# A nanobody against a Toprim domain-containing protein

The most distinctive residue at this site on the target, a Toprim domain-containing protein, is a glycine just past the end of a helix. Having no side chain, it leaves backbone exposed near a hydrophobic isoleucine. All structures and binding effects described here are computed, not measured.

Target sequence: MNILQQNIEFNKFLFDFINQLNSEYINGAIILVEGKKDTNALVSLGFIGKTIEYCNNNNLSKIELKTQVYDKIIILFDYDAEGRRLTRKVLLRLNKTSIIELKYRRNLSFMSNNSIKRIEELSNFNPYIVLTENFI

Starting nanobody (VHH): EVQLVESGGGLVQPGGSLRLSCTTSTSDAVFRIMGWYRQAPGKQRELVASIYTNDNTKYADSMKGRFTISRDNARNTVFLEMNNLTTEDTAVYYCNAVLFIAGRGLQNYWGQGTQVTVSS

Computed backbone of the complex, before any changes:
């Protein structure tokens, strides 16, 4: 059992993180992820919205077309070299027409002490059981 | 107030089957996650199965192939079909629901549990 999976403070952060993403979606933001496994991980934590999946769109022009109707774009790409490269590419292309929000990506890396490398790994967490066990 | 009502537990012989159901007390809430957990005496509560709004499912490894989670959104009900039961499946089974409620965000609810006993 992973130490981070049982860490109370990280699970509290993760619960708040998903609720903040839900609020952003309600307020008209869109989340950009690399693929379907990342979307599934967010849904497994209670995310209520939809994502745009970079790999399904296979080029930056299609991403730009799908995102241009949103005032804010939240980037949640993986933390490996490919994810960092894609983050920079999207930022440079889309920053002229939309707010690019990187704080959620940064906060997740910080609160996990850089132990999470792929967004899909969030499916390994269950804050609802971990936080429940602390009231009995 | 949201309540979860479990039913379908009871006493069954090894190799037998049971179907658990869990119904929410309100039709206003939109579930994001529903699932079944179990707790045997002296053990921690563990995942059995979860189902999400996109119909993806997750099973603990030891339940794979024997248990099936499903839902009926029209009746706000989630089911757990349990087949080929053994004495190691004896536990209290808890329904869990994570609901999104406007103005409150994600809210986590648990049922009171239903006893499943597998005994000769």
């Amino acid at each position: 059992m992973n130490i981070l999976q049982q860490n109370i403070e990280f699970n509290k952060f993760l619960f708040d993180f998903i609720n903040q993403l839900n609020s952003e979606y309600i307020n008209g933001a869109i989340i950009l992820v690399e693929g379907k496994k990342d979307t599934n991980a967010l849904v497994s934590l209670g995310f209520i919205g939809k994502t745009i999946e970079y790999c399904n769109n296979n080029n930056l022009s299609k991403i730009e077309l799908k995102t241009q109707v949103y005032d804010k774009i939240i980037i949640l790409f993986d933390y490996d070299a490919e994810g960092r490269r894609l983050t920079r590419k999207v930022l440079l292309r889309l920053n002229k027409t939309s707010i690019i929000e990187l704080k959620y990506r940064r906060n997740l890396s910080f609160m996990s002490n850089n132990s999470i490398k792929r967004i899909e790994e969030l499916s390994n967490f269950n804050p609802y059981i971990v936080l429940t066990e602390n009231f009995i | 107030e949201v309540q979860l009502v479990e039913s379908g537990g009871g006493l069954v012989q090894p190799g037998g089957s049971l179907r658990l159901s869990c119904t929410t007390s309100t039709s206003d809430a939109v579930f994001r996650i529903m699932g079944w957990y179990r707790q045997a005496p002296g053990k921690q509560r563990e995942l059995v199965a979860s189902i999400y709004t996109n119909d993806n499912t997750k099973y603990a490894d030891s339940m794979k192939g024997r248990f099936t989670i499903s839902r009926d959104n029209a009746r706000n009900t989630v089911f757990l079909e349990m087949n080929n039961l053994t004495t190691e499946d004896t536990a209290v089974y808890y329904c869990n629901a994570v609901l999104f409620i406007a103005g409150r965000g994600l809210q986590n609810y648990w049922g009171q549990g239903t006893q499943v006993t597998v005994s000769s």

Numbering runs sequentially along each chain and follows no antibody scheme. Every swap is in the binder, and each mutant is made from and compared with the template, the best design so far.

## The CDR loops around target Gly46

The first mutant combines Arg32Leu in CDR1, Asn54Thr in CDR2 and Leu106Tyr in CDR3. Computed binding goes down sharply, and no reliable pose emerges. In the template, Arg32 hydrogen-bonds to the backbone of target Phe47 and lies against Ile48, while Asn54 hydrogen-bonds to target Asn40. Leu106 rests on target Ile18, Asn19 and Gly46, its backbone bonding to Asn19. Lost polar bonds or a crowding ring could explain the result.

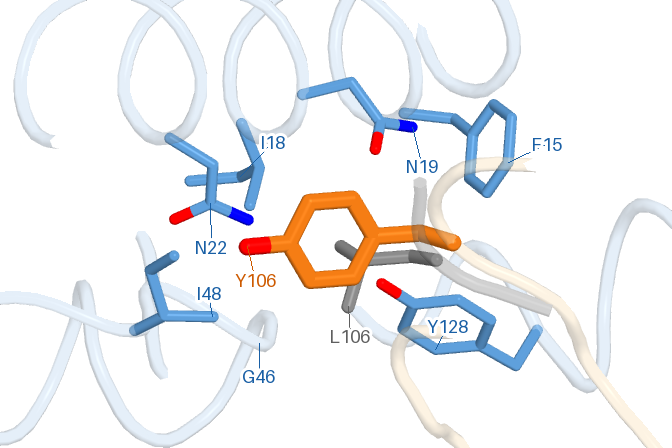
Leu106Tyr, overlaid on the template's pose near target Ile18, Asn19 and Gly46, with the old side chain gray, the new one orange and target residues blue. Each close-up shows one of several predicted models, with close polar atoms joined by dashes; the text follows the consensus of the predictions, so the two can differ.

Thr53Ile in CDR2, with Leu106Met and Asn108Gln in CDR3, greatly underperforms in silico. Thr53 only grazes target Val43, but Asn108 sits against target Tyr128 and hydrogen-bonds to its backbone and to Thr132. Glutamine's extra carbon may misplace the amide, though the mutant's placement is too uncertain to check.

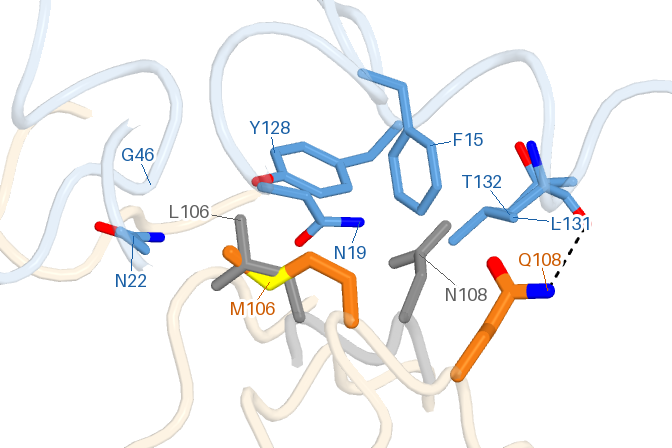
Leu106Met and Asn108Gln with target Asn19, Gly46, Tyr128 and Thr132.

With Tyr52Phe in CDR2, Leu106Tyr and Asn108Gln, computed binding falls steeply and no dependable pose is found. Tyr52, which leans on target Ser44, loses only its hydroxyl. Both other swaps add bulk at existing contacts, and the three effects cannot be separated.

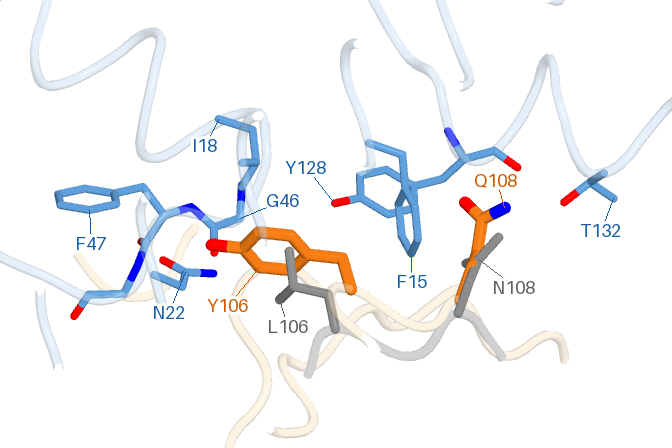
Leu106Tyr and Asn108Gln, overlaid on the template's pose near target Ile18, Gly46, Tyr128 and Thr132.

Ile101Phe, in CDR3, outperforms the template in silico and is carried forward. Neither side chain touches the target consistently, so the contacts do not explain the gain.

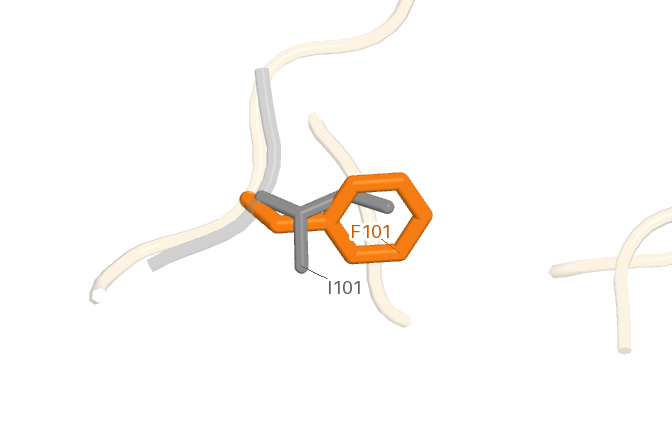
Ile101Phe, with no target residue near enough to draw.

## CDR2 and CDR3 near target Ser44 and Tyr128

The next mutant carries Tyr52Asn, Asn54Tyr and Asn108Gln, and its computed binding goes far down. In this template, Asn54 merely brushes target Asn40 and Val43, while Tyr52 still meets Ser44 and Asn108 still bonds to the Tyr128 backbone. Moving the ring from position 52 to 54 may trade a useful contact for crowding, but there is no trustworthy pose to show it.

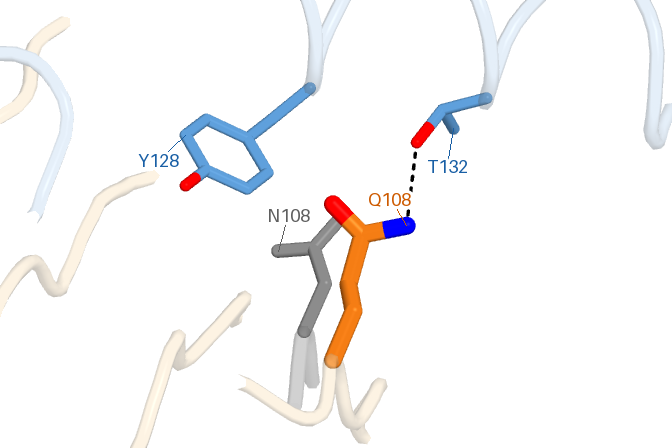
Asn108Gln beside target Tyr128 and Thr132.

Tyr52Gln, Asn54Leu and Asn108Ile together underperform heavily in silico, again without a settled pose. The ring against target Ser44 is removed, and isoleucine's side chain cannot hydrogen-bond to the Tyr128 backbone. Either loss could matter.

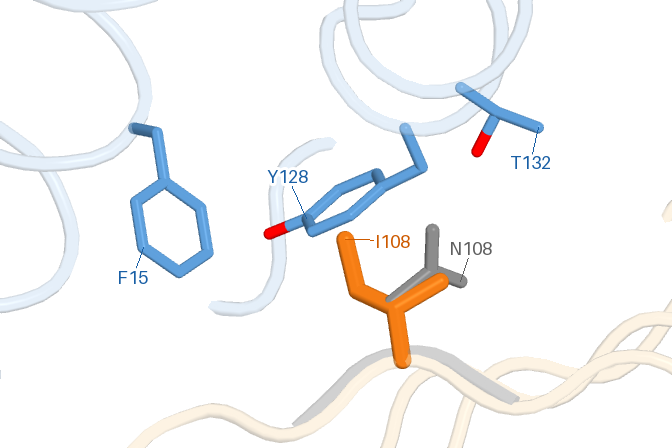
Asn108Ile, overlaid on the template's pose near target Phe15, Tyr128 and Thr132.

Ala102Val, in CDR3, brings computed binding down. Neither residue keeps a contact with the target, yet CDR1 rearranges. Binder Phe31 gains target Val43, Gly46 and Ile48, while Arg32 leaves Ile48 and Ile33 leaves Leu45 and Tyr128. The branched valine may act indirectly, through loop shape.

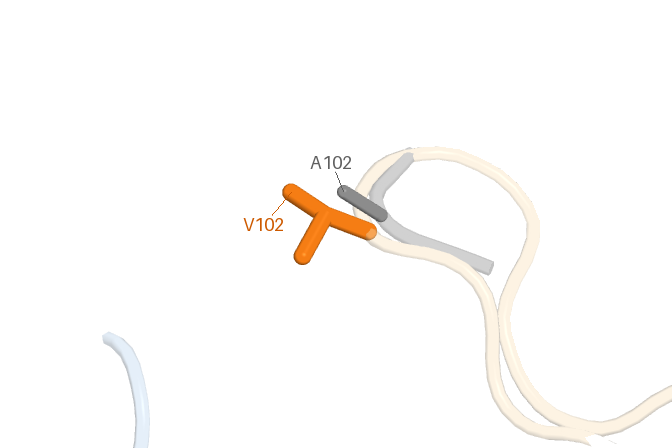
Ala102Val, with no target residue close enough to show.

## Target Asn19 and the stretch from Ser44 to Ile48

Ile33Tyr, in CDR1, underperforms in silico by a wide margin. Ile33 nestles against target Leu45 and Tyr128. The mutant yields no reliable pose, suggesting that a long phenol ring does not fit there with these neighbors.

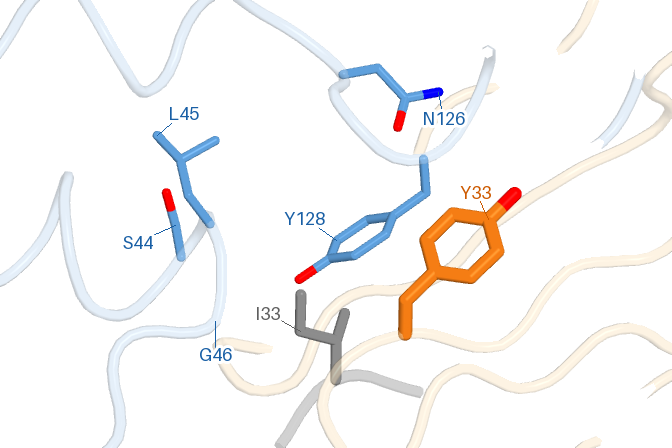
Ile33Tyr near target Leu45, Gly46 and Tyr128.

Computed binding drops sharply with Gly105Asn in CDR3, and the placement becomes uncertain. Gly105 only skims target Asn19, so lost contact explains little. Glycine may permit a backbone turn or close approach that positions the adjacent Leu106.

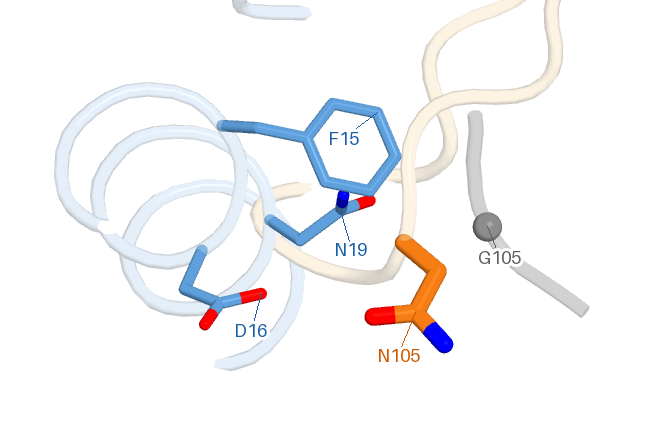
Gly105Asn, overlaid on the template's pose near target Phe15, Asp16 and Asn19.

Arg32Phe also greatly underperforms in silico, leaving no credible pose. Arg32 lies against target Ile48, which might seem a good partner for phenylalanine. However, a broad, rigid ring may be harder to accommodate than arginine's flexible chain.

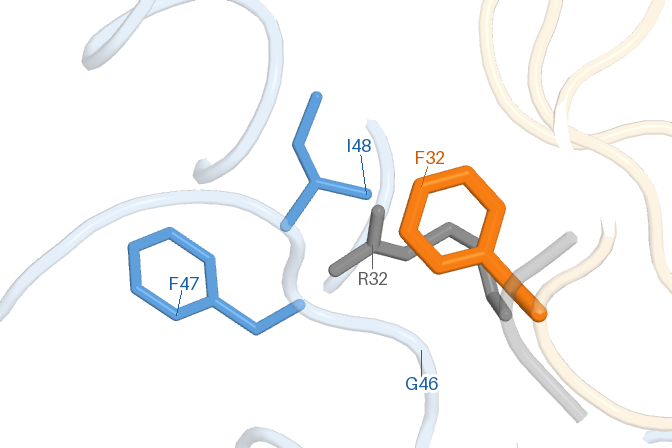
Arg32Phe beside target Gly46, Phe47 and Ile48.

Tyr52Asn, now on its own, sends computed binding far down. No firm pose remains, but a short amide probably cannot cover target Ser44 as the tyrosine ring does.

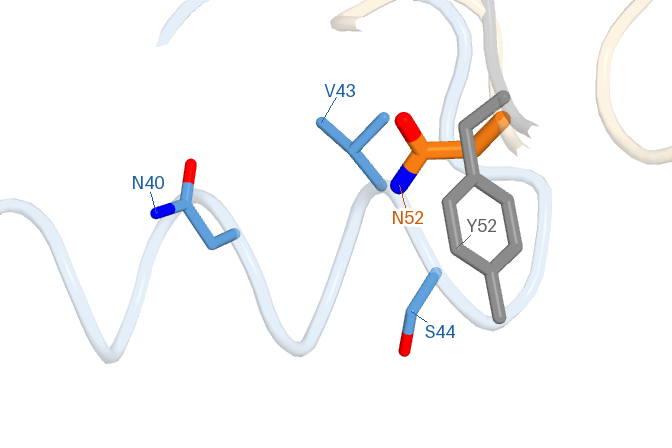
Tyr52Asn with target Asn40, Val43 and Ser44.

## From target Tyr128 across to Ile48 and Phe15

Asn108Asp underperforms severely in silico, with no dependable pose. Aspartate is nearly the same shape as asparagine, but is negatively charged and lacks the amide's hydrogen-bond donor. The template's bond to the target Tyr128 backbone plausibly needs that donor.

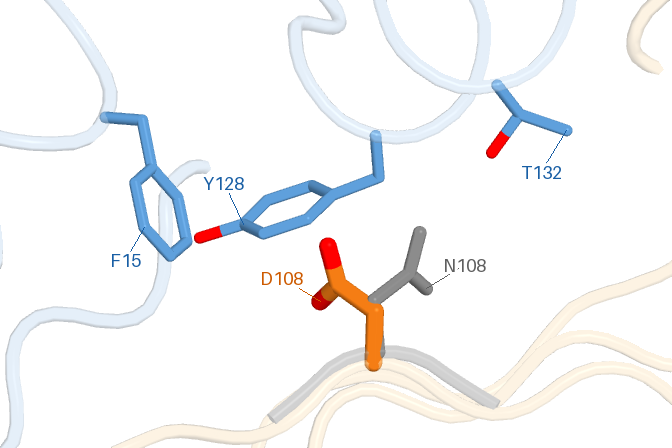
Asn108Asp, overlaid on the template's pose near target Phe15, Tyr128 and Thr132.

Val30Tyr, Arg32Ala and Ile33Tyr, all in CDR1, raise computed binding, and this mutant becomes the template. Val30 has no lasting contact, whereas Tyr30 lies on target Ile26 and Ile48, a hydrophobic patch suited to a ring. Ala32 sits on target Gly46, whereas arginine meets Ile48. Tyr33 gives up isoleucine's contacts with Leu45 and Tyr128 and finds no steady replacement.

The pose shifts too. Binder Tyr52 gains target Val43, Thr53 gains Ile48 and Phe100 gains Asn19, while framework Tyr37 and Arg45 release target Ile129, and Tyr37 loses its hydrogen bond to Asn126. No single swap can take the credit. Ile33Tyr, so costly alone, is tolerated here, perhaps because the shift relieves crowding.

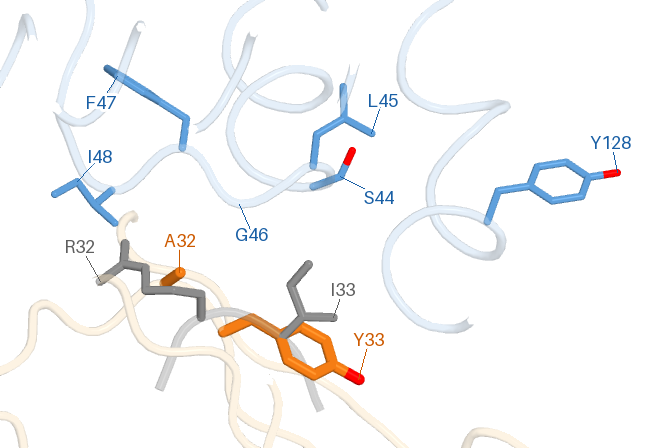
Arg32Ala and Ile33Tyr near target Leu45, Gly46, Ile48 and Tyr128.

Leu106Tyr alone makes computed binding plunge. Leu106 now rests on target Phe15 and Gly46, keeping its backbone bond to Asn19. The mutant has no convincing pose, which suggests that the space suits a compact hydrophobic group better than a ring.

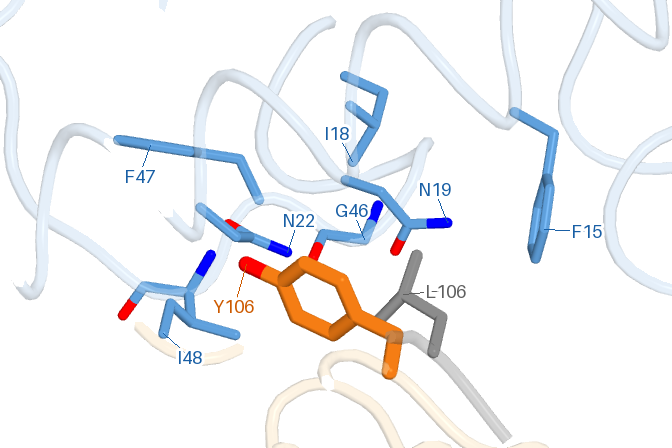
Leu106Tyr, overlaid on the template's pose near target Phe15, Asn19 and Gly46.

The mutant with Tyr30Arg and Phe31Lys in CDR1, plus Leu106Asn, greatly underperforms in silico. Arg30 loses target Ile26 and only grazes Ile48, and Lys31 loses phenylalanine's faint touch on Ile48. Asn106 keeps the backbone bond and rests against Asn19, but leaves Phe15 and Gly46. As the pose moves, binder Tyr33 reaches target Tyr128, Lys58 bonds to the Ser123 backbone, Phe100 trades Asn19 for Ile26, and Thr53 leaves Ile48. These new contacts apparently cannot offset the lost hydrophobic cover.

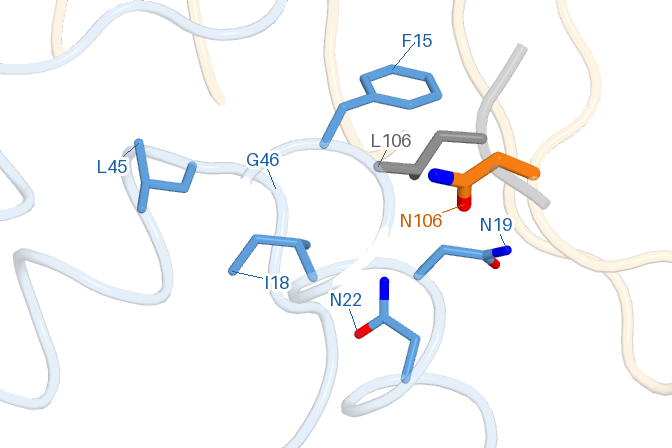
Leu106Asn among target Phe15, Ile18, Asn19 and Gly46.

## The whole interface

The best design carries Val30Tyr, Arg32Ala, Ile33Tyr and Ile101Phe. It far outperforms the starting nanobody in silico, and its interface is predicted with moderate confidence.

Final sequence: EVQLVESGGGLVQPGGSLRLSCTTSTSDAYFAYMGWYRQAPGKQRELVASIYTNDNTKYADSMKGRFTISRDNARNTVFLEMNNLTTEDTAVYYCNAVLFFAGRGLQNYWGQGTQVTVSS

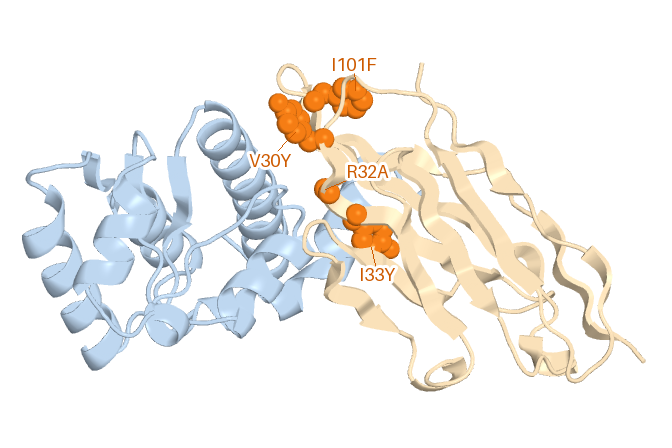
The final complex, with the target pale blue, the binder pale orange and side chains that differ from the start as orange spheres.

The predictions favor nonpolar cover around target Gly46 and Ile48. In the best design, this comes from an aromatic ring at binder position 30 against Ile26 and Ile48, a small residue at 32 over Gly46, and Phe100 across Asn19, Asn22 and Ile48. They also favor leucine at 106, against target Phe15 and Gly46 with its backbone bonded to Asn19, and tyrosine at 52 over Val43 and Ser44. Binder Thr53 adds a hydrogen bond to the Ile48 backbone, Asn54 meets Val43, and framework Arg45 and Trp110 rest on target Phe135.

Glycine at 105, alanine at 102 and phenylalanine at 101 are preferred to the alternatives tried, despite little or no direct contact. Asparagine is favored at 108, though it is tested only in the earlier pose. The predictions argue against a ring at 32 or 106, asparagine at 52, aspartate at 108 and tyrosine at 33 without its companion swaps. Less certainly, they also disfavor charged or polar replacements over the target's hydrophobic patches.